# Fitting a minibinder to the small subunit of acetolactate synthase

The surface this binder covers combines an exposed strand edge, a neighbouring helix with the loop leading into it, and a stretch near the end of the chain. It belongs to the small subunit of acetolactate synthase from Kytococcus, or possibly one domain of it. Every structure and binding outcome here is a prediction, with no measurement behind it.

Target sequence: MKRHALSVTAENHPGVLTKVCGLFATRDANIQYLAAAPTLQKGVSHMTIVVRANDQFDVEDLITHVEQVPHVVAVEAIDDVDAVATELQTTADRAPRTVGSLTQRAF

Starting binder, 86 residues: SSDEVDLTVEMDDDEINVYAYLDDRDGAVDILQVLLSVAEEFREYAEIERVLLSEDDDGNYNIYMKLVETDDKSDNFPKDLFKYLQ

Predicted structure:
């Protein structure tokens, strides 16, 4: 298993993040981390995604398909995957969490 | 849908915090997509400030979404934003 990190910049538009996430799911890539937040540019958000995938995973094909999603502005591969994953783990550790005991309902 | 999903919505002042915890990889993506769709439907009342998804050491998934109200109106709409997911 190898990890890949992507930086995605997109306009805030209905369904953009949903479509991007769906492209990862269709390629047997396991999302380990995803972080998204607005940028300083109004109506523009940035997303960082770290995935684990097998040796047959074609990250360049994924990038090409994500770039084709309407309202996606840019997609870039991040070379230092371990640094990005550590940063995202730290962010996730500082986020509020509910652990284990609050089963709500089936969807 | 699965009974293994732990979904919590907390509201504090102008913040809406949504938490999901589950042990299903494909389910985690489905939940995130549902949460994003609900947030987009109510974008006139609240904006997404942060989305986080992470896999923990046990292979379980934590999802966190923070929304912040876009205007200074009644809290009725933000409080009800995700109740149908609980």
């Amino acid at each position: 298993m190898k990890r890949h990190a992507l930086s995605v910049t997109a306009e805030n538009h209905p369904g953009v993040l949903t479509k991007v996430c769906g492209l990862f799911a269709t390629r047997d890539a396991n999302i380990q981390y995803l972080a998204a937040a607005p940028t300083l540019q109004k109506g523009v958000s940035h997303m960082t995604i770290v995935v684990r995938a097998n040796d047959q995973f074609d990250v360049e094909d994924l990038i090409t398909h994500v770039e084709q999603v309407p309202h996606v502005v840019a997609v870039e591969a991040i070379d230092d995957v371990d640094a990005v994953a550590t940063e995202l783990q730290t962010t996730a550790d500082r986020a509020p969490r509910t652990v284990g005991s609050l089963t709500q309902r089936a969807f | 849908s699965s009974d293994e999903v732990d979904l919590t919505v907390e509201m504090d002042d102008d913040e809406i915090n949504v938490y999901a915890y589950l042990d299903d990889r494909d389910g985690a993506v489905d939940i995130l997509q549902v949460l994003l769709s609900v947030a987009e439907e109510f974008r006139e009342y609240a904006e997404i400030e942060r989305v986080l998804l992470s896999e923990d050491d046990d292979g379980n998934y934590n999802i966190y979404m923070k929304l912040v109200e876009t205007d200074d109106k009644s809290d009725n709409f933000p409080k009800d934003l995700f109740k149908y997911l609980q």

At the outset, the binder's third strand pairs with target Q32, L34 and A36, while its first helix lies across target P14, L17 and T18. Each design makes substitutions in the best binder so far, the incumbent, and is compared with it.

## 1. N62→H

Problem: What does N62→H do in the binder's fourth strand?

Solution: Predicted binding is about the same. Histidine rests against target R97 just as asparagine does, so the ring adds no new partner. The starting design remains the incumbent.

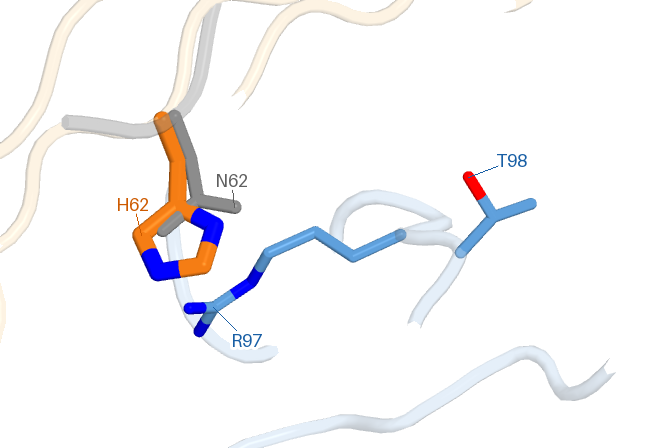
N62→H beside target R97 and T98, with the old side chain gray, the new one orange and target residues blue. Each close-up shows one of several predicted models, with close polar atoms joined by dashes; the text follows the consensus of the predictions, so the two can differ.

## 2. L53→F

Problem: How does the pairing strand respond to L53→F?

Solution: This design is predicted to bind better and becomes the incumbent. Position 53 keeps its backbone hydrogen bond with target L34, and the larger ring now reaches target I31, plausibly burying more nonpolar surface. The pose also shifts: binder S37 gains a backbone hydrogen bond to target T18, and binder E40 engages target G15 and V16.

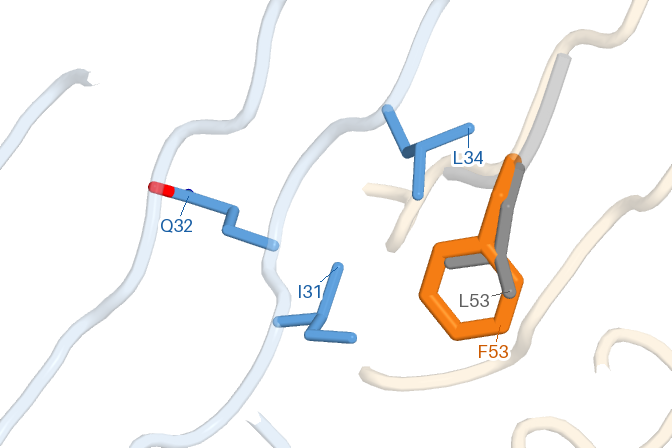
L53→F with target I31, Q32 and L34.

## 3. N62→H

Problem: With F53 in place, what comes of N62→H?

Solution: The prediction hardly moves. Either side chain leans on target R97, while binder T8 loses touch with target T98. N62 stays.

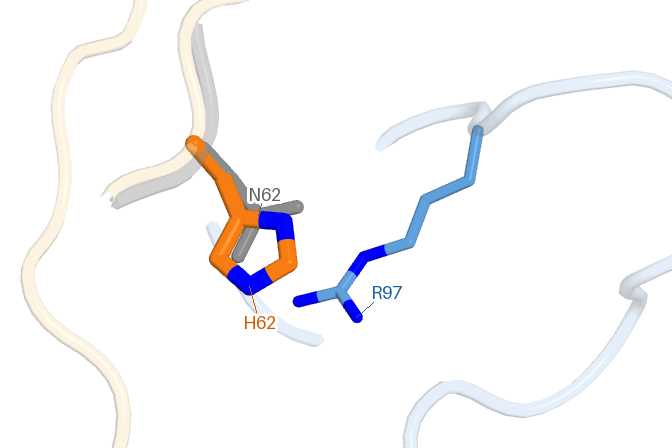
N62→H next to target R97.

## 4. D6→H, E40→K, V51→A

Problem: What happens with D6→H in the first strand, E40→K in the first helix and V51→A in the pairing strand?

Solution: The design is predicted to bind far worse and is dropped. Binder E40 hydrogen-bonds to the target backbone from G15 to T18, and to T18's side chain. This is the start of a helix, where free backbone NH groups welcome a negative charge. Lysine loses those bonds, making it the likeliest cause. However, A51 also gives up packing on target A36, and H6 loses a marginal contact.

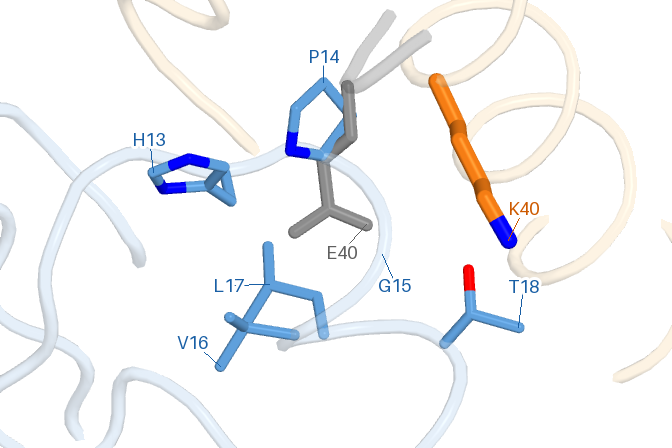
E40→K beside target H13 through T18.

## 5. R25→K, E40→D, L52→F

Problem: How do R25→K and E40→D in the first helix fare alongside L52→F in the pairing strand?

Solution: Modelled binding is roughly level, so the incumbent stays. K25 preserves the hydrogen bond to target N30. The shorter D40 still bonds to target G15 and T18 but loses the rest of the network. F52 adds target L88 and A92 to leucine's partners, A35 and T91. Gains and losses may cancel.

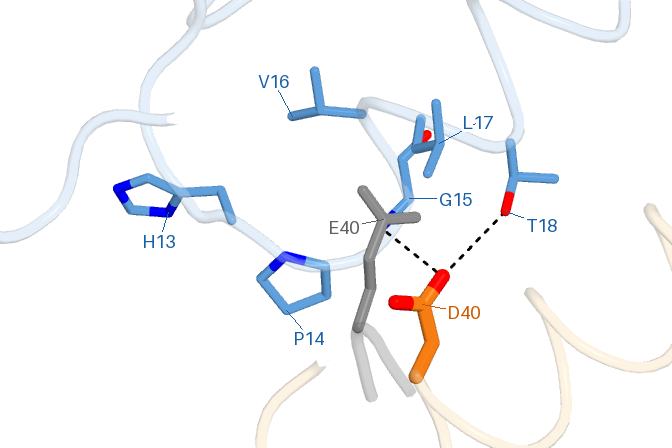
E40→D beside target H13 through T18.

## 6. S37→E, F53→G, E55→W

Problem: What follows from S37→E in the first helix, with F53→G and E55→W in the pairing strand?

Solution: Predicted binding is far worse, and none is kept. Strand pairing survives, but G53 has no side chain to cover target I31, and W55 cannot form glutamate's salt bridge with target R52. E37 touches target T18 without the earlier backbone hydrogen bond. Any of these losses could contribute.

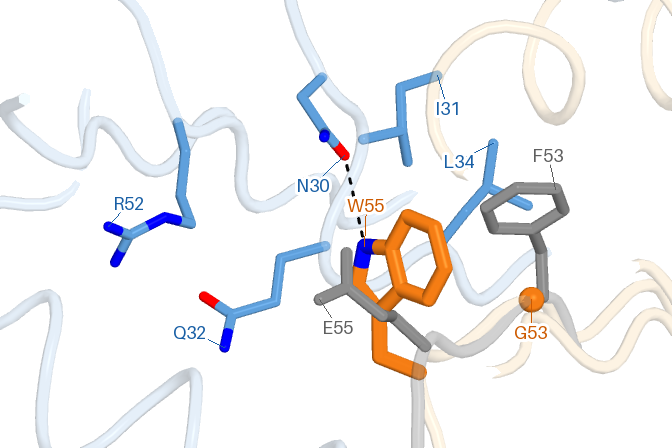
E55→W and F53→G with target N30, I31, Q32, L34 and R52.

## 7. R25→I, Q33→Y, V51→I

Problem: Where do R25→I and Q33→Y in the first helix, plus V51→I in the pairing strand, leave the binder?

Solution: It is predicted to bind worse, so the incumbent holds. Y33 gains hydrogen bonds to the backbone of target C21 and G22. Meanwhile, I25 cannot hydrogen-bond to target N30, I51 stops packing on target A36, and binder S37 and E40 lose bonds to the target helix. Perhaps the tyrosine's bulk disturbs how the helices meet, but its effect is not isolated.

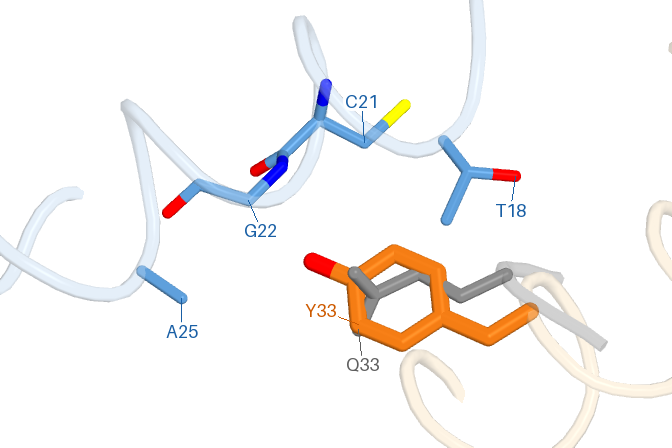
Q33→Y with target T18, C21, G22 and A25.

## 8. L32→I, S37→D, E40→L

Problem: How does the first helix take L32→I, S37→D and E40→L?

Solution: This design is predicted to bind far worse and is discarded. No reliable bound arrangement emerges, so its contacts cannot be read. Leucine cannot accept the hydrogen bonds that E40 takes from the target helix, which is a plausible explanation, though the other substitutions may share responsibility.

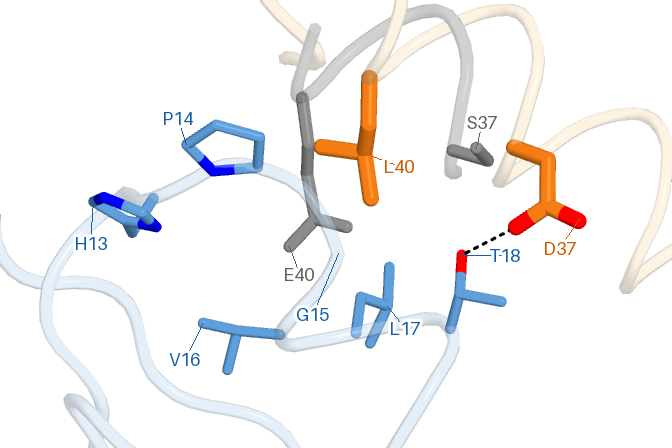
E40→L and S37→D near target H13 through T18.

## 9. D75→L

Problem: What is the effect of D75→L in a binder loop?

Solution: Computed binding is essentially unchanged. Neither residue makes lasting contact with the target, and D75 stays.

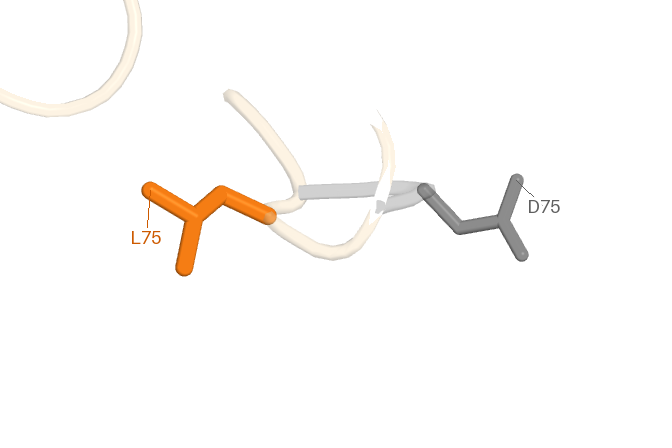
D75→L, with the old binder laid onto the new pose and no target residue close enough to draw.

## 10. L52→K

Problem: What does L52→K do in the pairing strand?

Solution: The binder is predicted to bind worse, so L52 is retained. Lysine still touches target A35, but trades packing on target T91 for a hydrogen bond to its backbone. Binder T8 and Y19 also lose contacts around target R97 and T98. Since phenylalanine is tolerated in design 5, this site seems to prefer a nonpolar side chain.

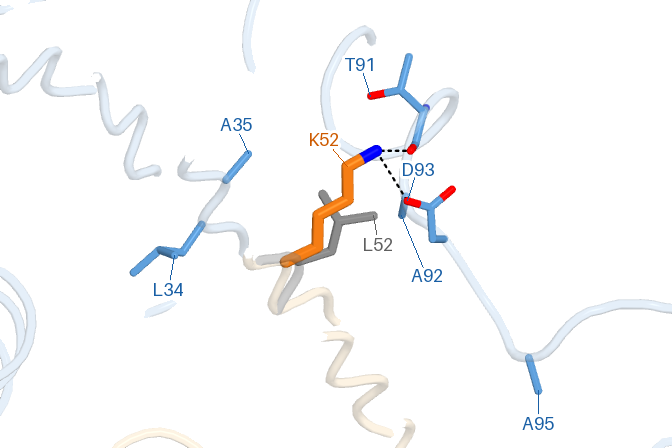
L52→K with target L34, A35, T91 and A92.

## 11. F82→R

Problem: How does F82→R in the binder's second helix fare?

Solution: It makes no clear difference to predicted binding. Neither side chain holds on to the target, and the incumbent is unchanged.

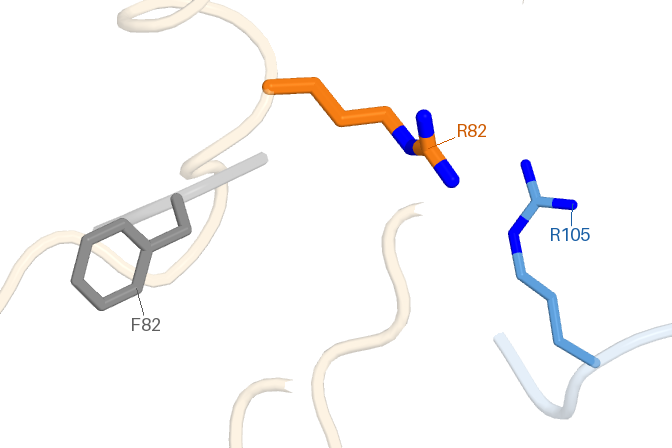
F82→R near target R105, with the old binder laid onto the new pose.

## 12. L32→T

Problem: What comes of L32→T in the first helix?

Solution: The design is expected to bind about as well, and is not adopted. Leucine only grazes target C21 and L34. Threonine loses even that, while binder F53 picks up target Q32 and L34, possibly compensating.

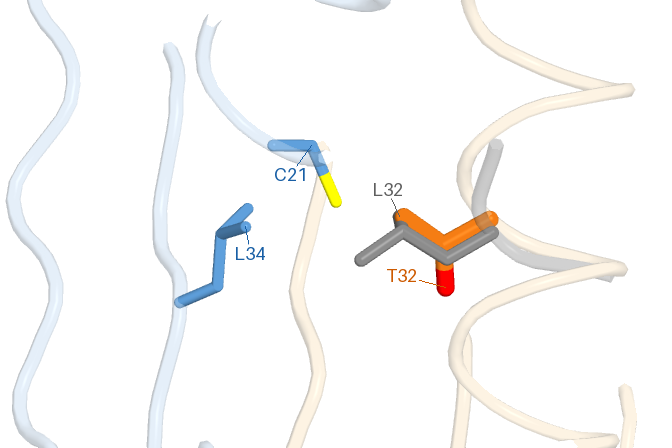
L32→T with target C21 and L34.

## 13. R50→F

Problem: What does R50→F bring to the pairing strand?

Solution: Predicted binding stays level, and R50 remains. The ring settles on target T91, which arginine only brushes. Elsewhere, packing is gained on target L34 and A92 but lost on A36 and T98, an apparently even trade.

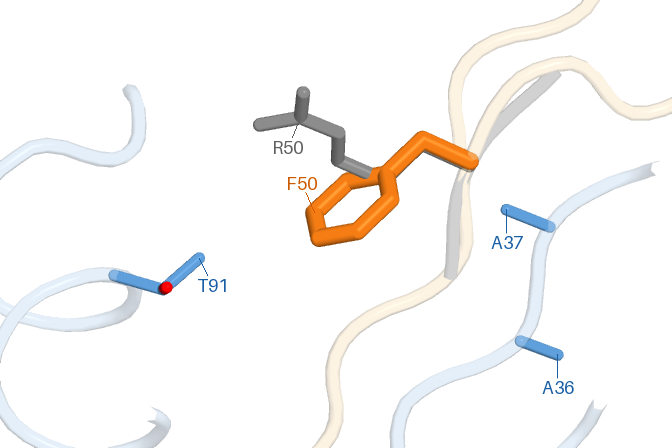
R50→F with target A36, A37 and T91.

## 14. D6→T, L36→A, N62→H

Problem: What happens when L36→A in the first helix joins the strand substitutions D6→T and N62→H?

Solution: The combination is predicted to bind worse and is set aside. A36 in the binder still touches target L17 but no longer reaches T18, and binder S37 and E40 lose hydrogen bonds nearby. N62→H is neutral alone and D6 is peripheral, so the smaller side chain at 36 is the leading suspect.

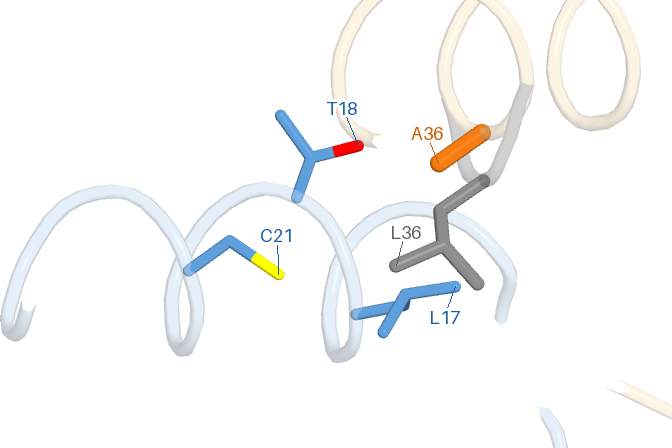
L36→A with target L17, T18 and C21.

## 15. V9→I, R25→Y, D75→L

Problem: How do V9→I in the first strand, R25→Y in the first helix and D75→L in the loop fare together?

Solution: This design is predicted to bind better, and all three pass into the new incumbent. Y25 gives up the hydrogen bond to target N30 but keeps the packing, and it both covers target I31 and bonds to its backbone. That is the likeliest source of the gain, since I9 and L75 make no persistent target contact and D75→L is neutral alone. An indirect contribution from I9 remains possible.

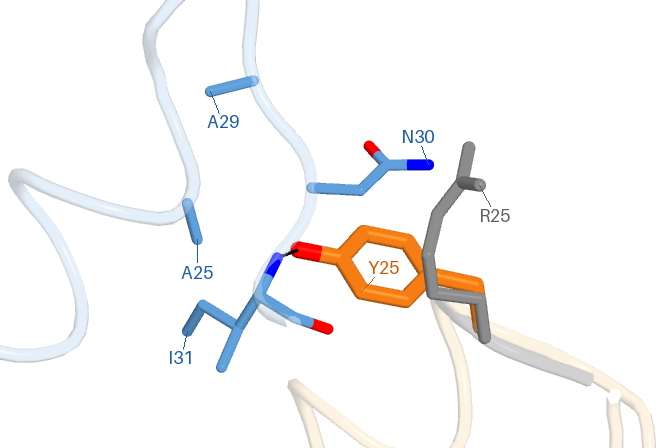
R25→Y with target A25, A29, N30 and I31.

## 16. L36→K, E40→M, N62→F

Problem: What results from L36→K and E40→M in the first helix, with N62→F in the fourth strand?

Solution: Predicted binding is worse, and the incumbent stands. M40 loses glutamate's entire network, while K36 keeps target T18 but loses L17 and C21. The pose shifts, taking binder Y25 off target N30 and I31. F62 packs against target A92 and R97, apparently too little to offset those losses.

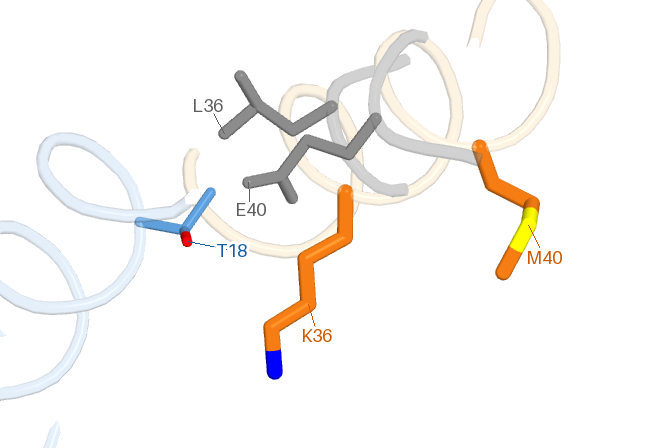
E40→M and L36→K near target T18, with the old binder laid onto the new pose.

## 17. E47→F, I48→F, E49→Q

Problem: How does the start of the pairing strand take E47→F, I48→F and E49→Q?

Solution: The design is predicted to bind worse and is not kept. F48 packs against target A36, A37 and P38, F47 finds no stable partner, and Q49 stays as marginal as glutamate. Binder V51 loses its packing on target A36, but the contacts do not clearly explain the decline.

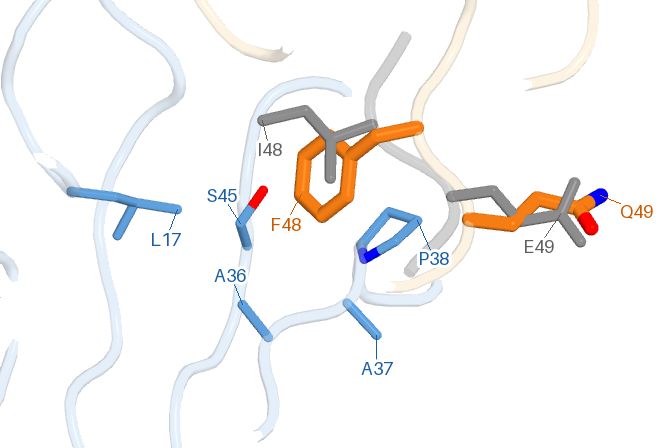
I48→F and E49→Q with target L17, A36, A37, P38 and S45.

## What the target wants

The best overall is design 15, which carries V9→I, R25→Y, L53→F and D75→L. It is predicted to bind better than the start, with a confidently modelled interface.

Final binder: SSDEVDLTIEMDDDEINVYAYLDDYDGAVDILQVLLSVAEEFREYAEIERVLFSEDDDGNYNIYMKLVETDDKSLNFPKDLFKYLQ

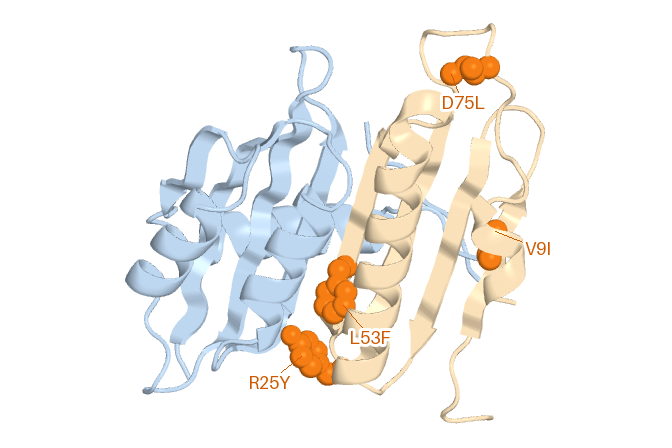
The final complex, with the target pale blue, the binder pale orange and side chains that differ from the start as orange spheres.

The predictions favor a binder that pairs positions 51, 53 and 55 with the target's strand edge and covers target I31 with aromatic rings. F53 has the most direct support, while Y25 arrives with other substitutions. They also favor nonpolar bulk at 52 against target A35 and T91, and retaining E55 opposite target R52.

Along the binder's helix, the predictions favor an acid at 40 to cap the target helix at G15 to T18, with leucine at 36 and serine at 37 beside it. Every design lacking that acid is predicted to bind worse, though each carries other substitutions too. Positions 32, 50, 62, 75 and 82 tolerate the single substitutions tried.

The changes to avoid, on these predictions, are lysine at 52, a positive or nonpolar residue at 40, and probably stripping away the nonpolar bulk at 36 or 53.